# Fitting a helical minibinder to a YdhG-like domain

How does a small helical protein hold on to a surface where aromatic rings, greasy side chains and lysines lie close together? The rings invite nonpolar cover, while the lysines need water or a polar partner. That is the problem posed by this site on a YdhG-like domain-containing protein from Alphaproteobacteria.

The target's sequence: MGKTVDDYISGLPAWQASAAQALRADILATGEVVEAMKWGHPVFEAGGPVCLIKAFPKWMTFGFWRGVELKDLDARLGGDNPKMAFIKLSEGEAISAADVARLVRAGVALNREKGDPLKAK

The starting design, a 91-residue minibinder: MKKEIKKQIKEAKAAIKELKAMKKELNNPEIVKILKEMAKSIVKEHLPELSSILSLYDDSDDSPEIVDDMFNFFIDMFKERLEELKEELKQ

Predicted starting complex, target first:
Amino acid sequence: MGKTVDDYISGLPAWQASAAQALRADILATGEVVEAMKWGHPVFEAGGPVCLIKAFPKWMTFGFWRGVELKDLDARLGGDNPKMAFIKLSEGEAISAADVARLVRAGVALNREKGDPLKAK
Amino acid sequence: MKKEIKKQIKEAKAAIKELKAMKKELNNPEIVKILKEMAKSIVKEHLPELSSILSLYDDSDDSPEIVDDMFNFFIDMFKERLEELKEELKQ
């Protein structure tokens, strides 16, 4: 078997491991997604990818495949991609459990309505 | 059907080999930017459905850690595609 989400998190610096584990726990607490390792990173799926966690050397990214459609729910979603949007977290920054749940549930609903974002036209 | 799958397997293997070769040259600062753009083009050509995720790197700099991370990410994309294709070939 390949790398697990636990393996990914255990390899991160302490602040990123804590941030990733908190996001992971809040994402899974919705009960609406399944975690997987895709392209070396945690990806959370419901009828296709909904969101991902990616640690960079000096920040963390919480990204949504349909994030542009979620920008009205959370102003932290940014970027220039026409479909994906990302929340960038530096050390000491966090997203509340309620905000994570709201974003994840909305992303799941969009996949349910519009299908797998990797296969959408 | 199996002919097209085998062609795509060959292409995925070639992409992995090319990305790994480019990764070995990332310690040359004069060509890092060119190699980044070449790697992005390989993903866009062969995995167009994943092109949006490349935007994770749009605001990043050319630091060795970030560029190395990008190459590893792209290699993983092709490794996963290769495994999917191999499974399809068995069916």

All structures and binding changes here come from computational prediction, with nothing measured in the lab.

The target presents W39, H41, L52, K54, F56, T61 and F86 on its strands and loops, along with W65, M84 and L118. The binder answers with its third helix, which carries L50, I53 and L56, and its fourth, which carries D69, F73, M77 and E80. Each variant is built on and compared with the template, meaning the best design so far.

## D58N and F73M

What happens when the binder's D58 loses its charge and F73 loses its ring? The pair is predicted to boost binding. Loop position 58 makes no steady target contact either way, while M73 in the fourth helix meets the target's W39 and H41, as phenylalanine did. A flexible methionine may settle between those rings more easily, but neither replacement can be credited alone. Although the binder's L56 and Y57 lose contact with the target's K54, this variant becomes the template.

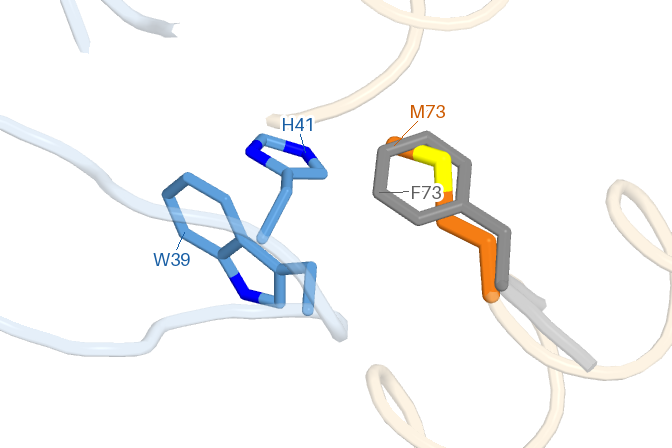
F73M beside the target's W39 and H41, with the old side chain gray, the new one orange and target residues blue. Only one of the repeated predictions is pictured each time, with dashes for its possible hydrogen bonds; a bond that most other predictions lack is treated as absent in the text.

## M77I

Can isoleucine stand in for methionine in the fourth helix? M77I is inferior by the score. Position 77 still touches the target's W39, but the binder's I53 loses the target's L52 and M84. Isoleucine branches next to the backbone, and that stiff bulk may shift how the helices sit.

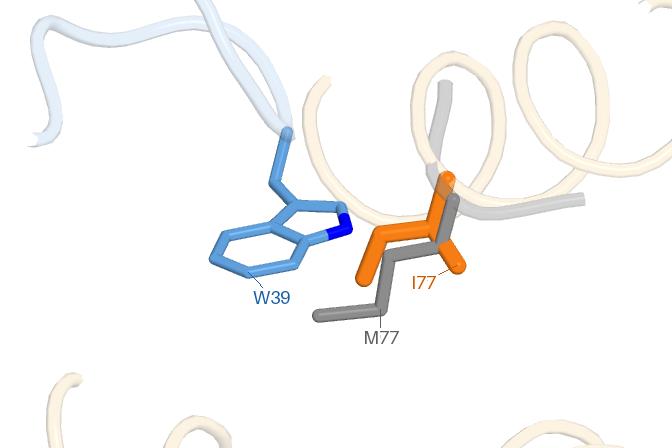
M77I with the target's W39.

## M73I and D76T

What about branched side chains at 73 and 76, along the same helix? Together they are predicted to diminish binding. I73 keeps the target's H41 but lets go of W39, and T76 only grazes the tryptophan that aspartate lay against. The binder's I53 and L56 also lose contacts, though its S52 gains a hydrogen bond to the target's W65. Poorer coverage of W39 is a plausible cause.

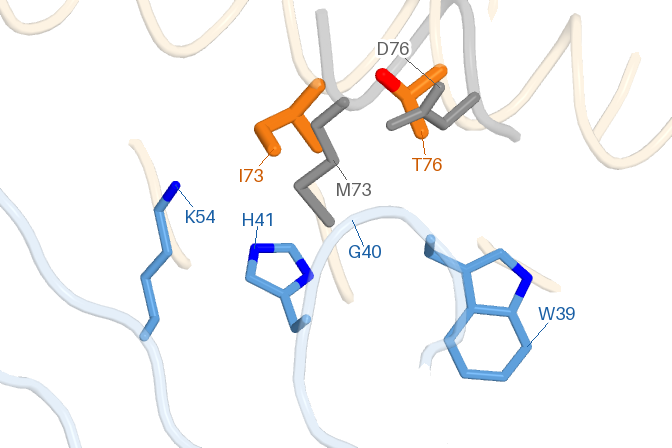
M73I and D76T with the target's W39, G40, H41 and K54.

## L56S

How does a small polar residue fare at the end of the third helix? L56S is predicted to diminish binding sharply. The leucine rests against the target's F56, T61 and F86, whereas the serine variant cannot be placed on the target with confidence. This lone replacement suggests that the aromatic patch needs substantial nonpolar cover.

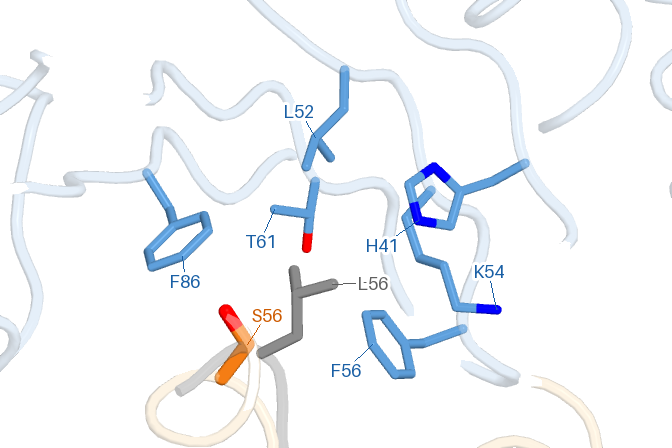
L56S, laid onto the earlier design's pose, with the target's H41, L52, K54, F56, T61 and F86.

## S55Q and D69T

What if the binder's S55 grows to glutamine while D69 becomes threonine? The variant is far inferior by the score, and its docking is uncertain. In the template, S55 sits by the target's N81 and F86, and D69 forms a salt bridge with the target's K54. Neutral threonine cannot replace that charge pairing, although crowding by glutamine could also contribute.

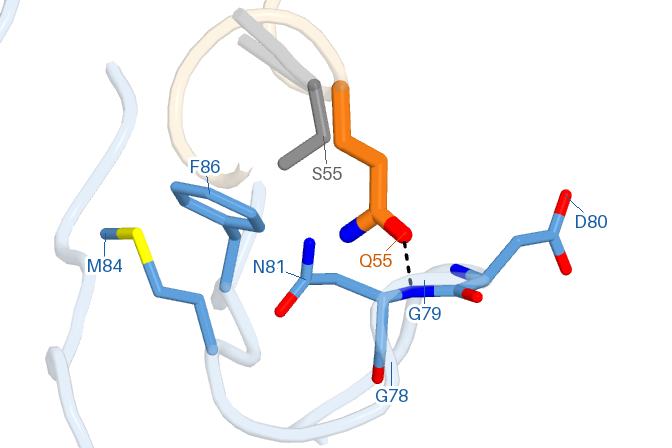
S55Q with the target's G78, G79, D80, N81, M84 and F86.

## S52M and L56I

How does the third helix take methionine at 52 and isoleucine at 56? Predicted binding is essentially unchanged. M52 gives up serine's backbone hydrogen bond to the target's N81, keeps M84, and reaches W65 and K83. I56 preserves leucine's partners and adds the target's K54, so the aromatic patch stays covered. Extra contacts bring no net gain, and the template stays.

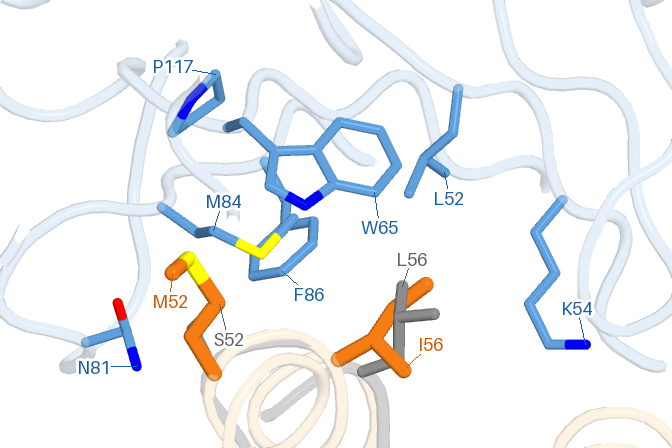
L56I and S52M with the target's L52, K54, W65, N81, M84, F86 and P117.

## Y57M and E65L

Does the binder accept methionine for its loop tyrosine and leucine for E65? This pair is predicted to diminish binding greatly, leaving no reliable model of the complex. In the template, Y57 leans on the target's F56, while E65 in the fourth helix just brushes the target's P57. Losing the ring-to-ring contact may be responsible, but the exposed leucine is not ruled out.

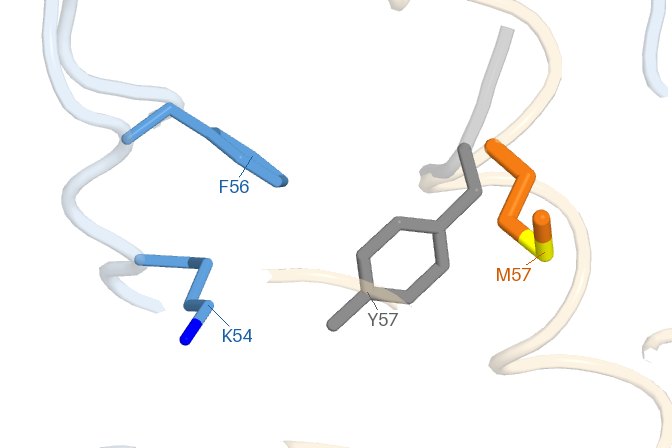
Y57M with the target's K54 and F56.

## L50K

Could a lysine take the binder's position 50 in the third helix? By the score, L50K is far inferior. Leucine spans the target's W39 and L118, but lysine retains only W39, and the binder's I53 loses the target's L52. A charged tip probably suits this greasy corner poorly.

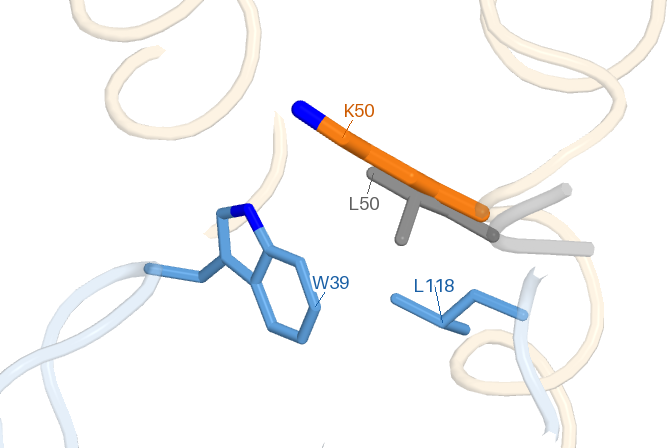
L50K with the target's W39 and L118.

## S52A

What does removing the hydroxyl from the binder's S52 do? S52A is predicted to boost binding. Alanine stays against the target's M84, though the backbone hydrogen bond to N81 disappears. The contacts alone do not explain the gain, but alanine favors helices and may be a better neighbor for methionine. A52 joins N58 and M73 in the template.

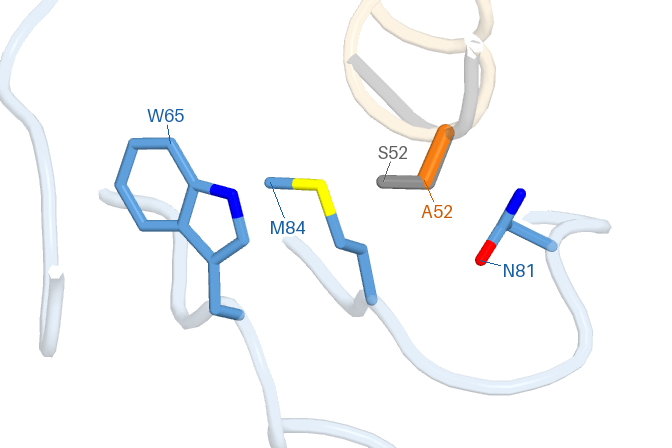
S52A with the target's W65, N81 and M84.

## Y57D and D76Q

What follows from placing an aspartate at the binder's 57 and a glutamine at 76? The result is far inferior by the score, with no dependable binding orientation. The original residues touch the target's F56 and W39, respectively. Aspartate is a poor chemical substitute for a ring lying against phenylalanine, but both variants that remove Y57 carry another replacement, so its role remains an inference.

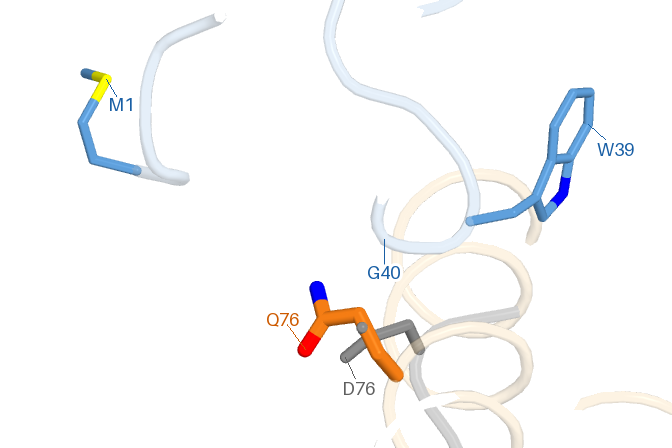
D76Q with the target's M1, W39 and G40.

## A52T and I53G

How do threonine and glycine work side by side in the third helix? They are predicted to diminish binding severely. T52 keeps alanine's contact with the target's M84. I53, however, reached the target's W39, L52, W65 and M84, and glycine hardly reaches even M84. The binder's L56 also loses the target's F56 and T61. An emptied pocket and a floppier helix are likely culprits.

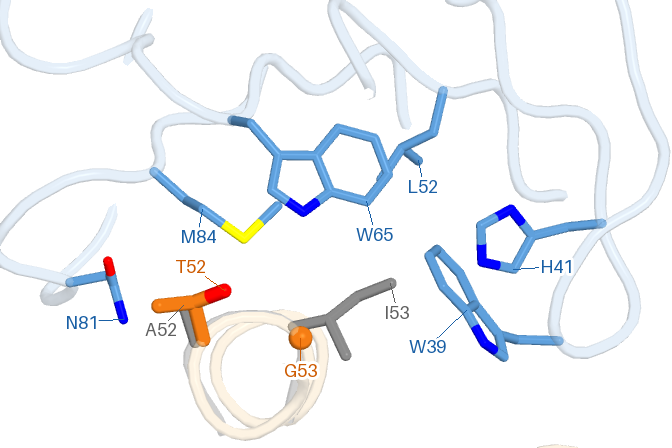
I53G and A52T with the target's W39, H41, L52, W65, N81 and M84.

## A52L

Is there room for leucine at the binder's position 52? A52L proves far inferior by the score. It adds the target's K83 to its M84 contact, but the binder's I53 loses M84, L56 loses T61, and E80 loses a hydrogen bond to W39. Size alone is an incomplete explanation, since methionine was tolerated alongside L56I. Leucine's forked end may be harder to accommodate.

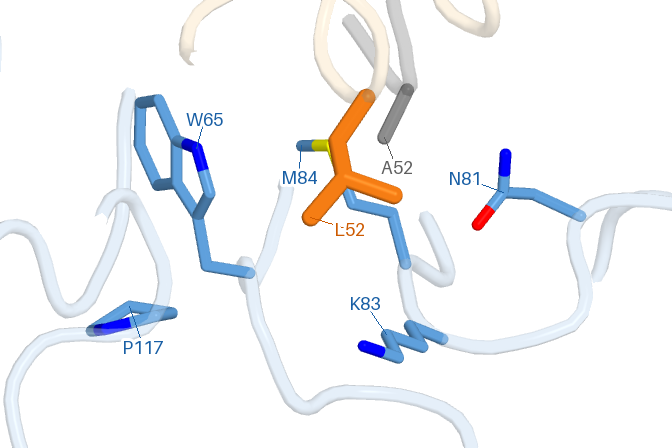
A52L with the target's W65, N81, K83, M84 and P117.

## L50F

Would a ring suit the binder's position 50? L50F is predicted to diminish binding. Phenylalanine keeps the target's W39 and L118, and salt bridges appear from the binder's D59 and E80 to the target's K88 and K38. Yet the binder's I53 loses W39, and its I66 loses the target's W59. The larger ring may nudge the binder out of its snug fit.

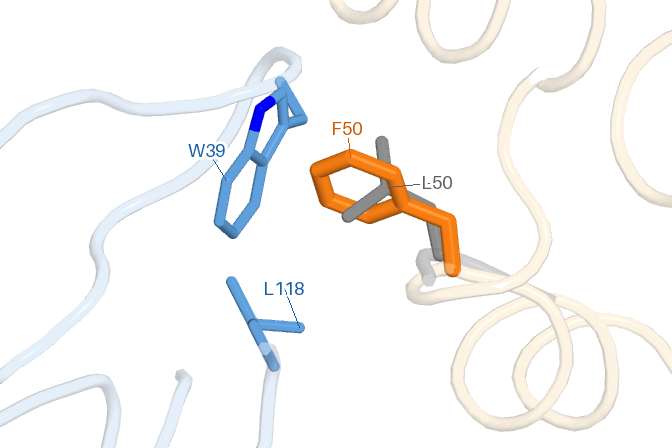
L50F with the target's W39 and L118.

## D69I and M77V

What if the fourth helix carries isoleucine at 69 and valine at 77? Predicted binding is greatly diminished, and the model finds no convincing placement. Isoleucine cannot form aspartate's salt bridge with the target's K54, and valine has less reach toward W39 than methionine. Both concerns echo earlier variants, and their shares cannot be separated.

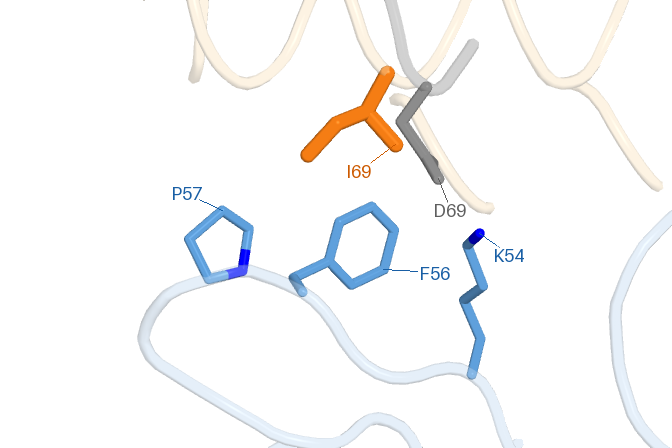
D69I with the target's K54, F56 and P57.

## I53Q and S55V

How does the third helix respond when 53 turns polar and 55 nonpolar? The variant scores as far inferior to the template. Q53 still meets the target's W39, W65 and M84 but misses its L52. V55 sits more firmly against the target's N81 and F86, and the binder's Y57 regains a hydrogen bond to K54. Burying an amide among greasy residues may outweigh those additions, although valine is not tested alone.

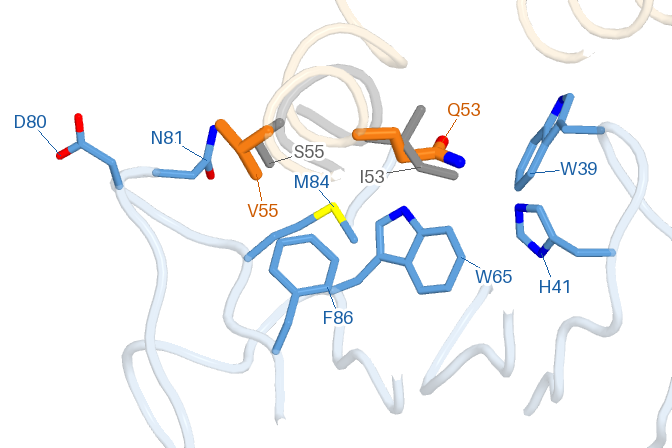
I53Q and S55V with the target's W39, H41, W65, D80, N81, M84 and F86.

## E49Q and L54I

Do two conservative replacements in the third helix matter? E49Q with L54I is predicted to diminish binding. The binder's position 49 skims the target's L118 before and after, and its position 54 has no steady target partner. The binder's L56 even gains the target's K54, so the contacts leave this result unexplained.

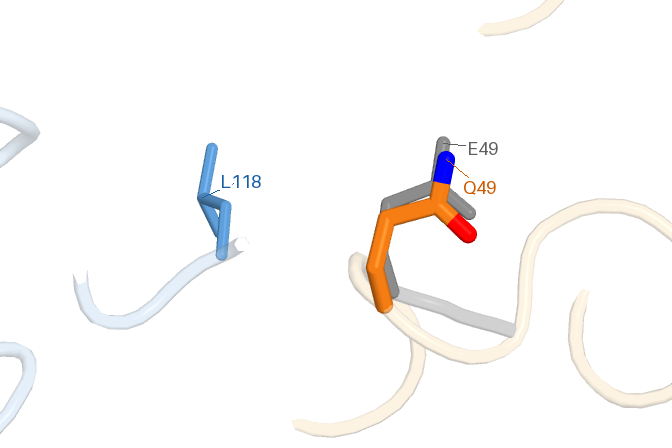
E49Q with the target's L118.

## A52P and E80D

What comes of proline at the binder's 52 and a shorter acid at 80? The combination is superior by the score and becomes the template. P52 keeps the target's M84 and adds W65. In the fourth helix, D80 gives up the target's K38 and a hydrogen bond to W39, but still lies against that tryptophan and bonds to its backbone.

Elsewhere, the binder's L50 trades the target's L118 for W65, its D76 gains G40, and its M73 leaves W39. Proline's compact ring may fit well beside W65, though either replacement could drive the gain.

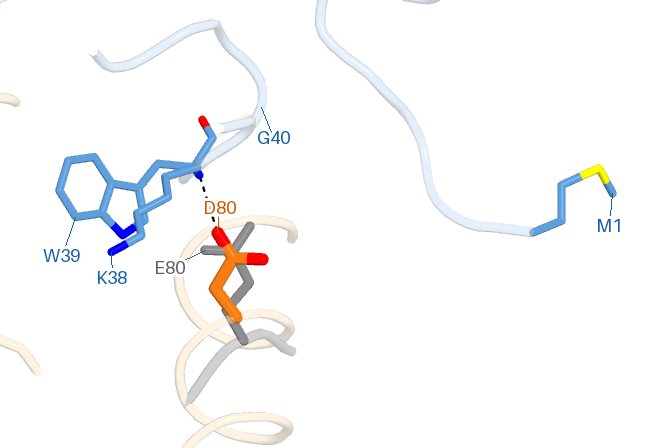
E80D with the target's M1, K38, W39 and G40.

## What this target wants

The best design overall carries S52P, D58N, F73M and E80D. It is far superior to the start by the score, and its interface is predicted with confidence.

Its sequence: MKKEIKKQIKEAKAAIKELKAMKKELNNPEIVKILKEMAKSIVKEHLPELSPILSLYNDSDDSPEIVDDMFNMFIDMFKDRLEELKEELKQ

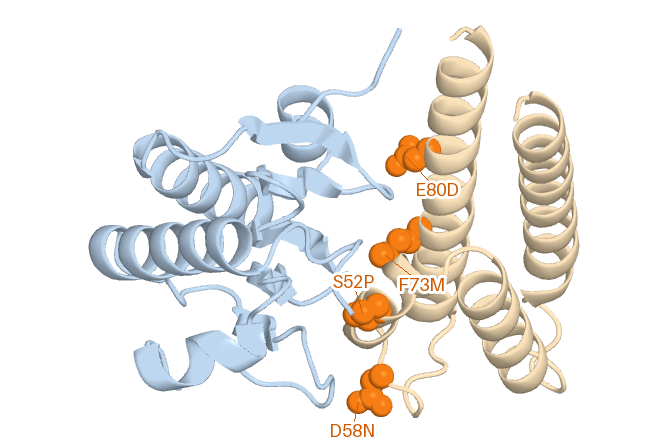
The final complex, with the target pale blue, the binder pale orange and side chains that differ from the start as orange spheres.

The predictions favor a closely fitted nonpolar face on the binder's third helix. L50 covers the target's W39 and W65, I53 fills the space among W39, L52, W65 and M84, and leucine or possibly isoleucine at 56 covers F56, T61 and F86. The binder's position 52 does best with a compact side chain, alanine or, together with E80D, proline.

On the fourth helix, the predictions favor flexible methionines at 73, near the target's H41, and at 77, against W39. The binder's D69 pairs with the target's K54, and its D76 and D80 lie along W39. These acids and the binder's Y57 appear worth keeping, though the evidence comes from paired replacements.

The predictions argue against lysine or phenylalanine at the binder's 50, leucine at 52, serine at 56 and isoleucine at 77, and probably against glycine or a polar residue at 53. Added contacts at the edges seem to count for little when the nonpolar center loses its fit.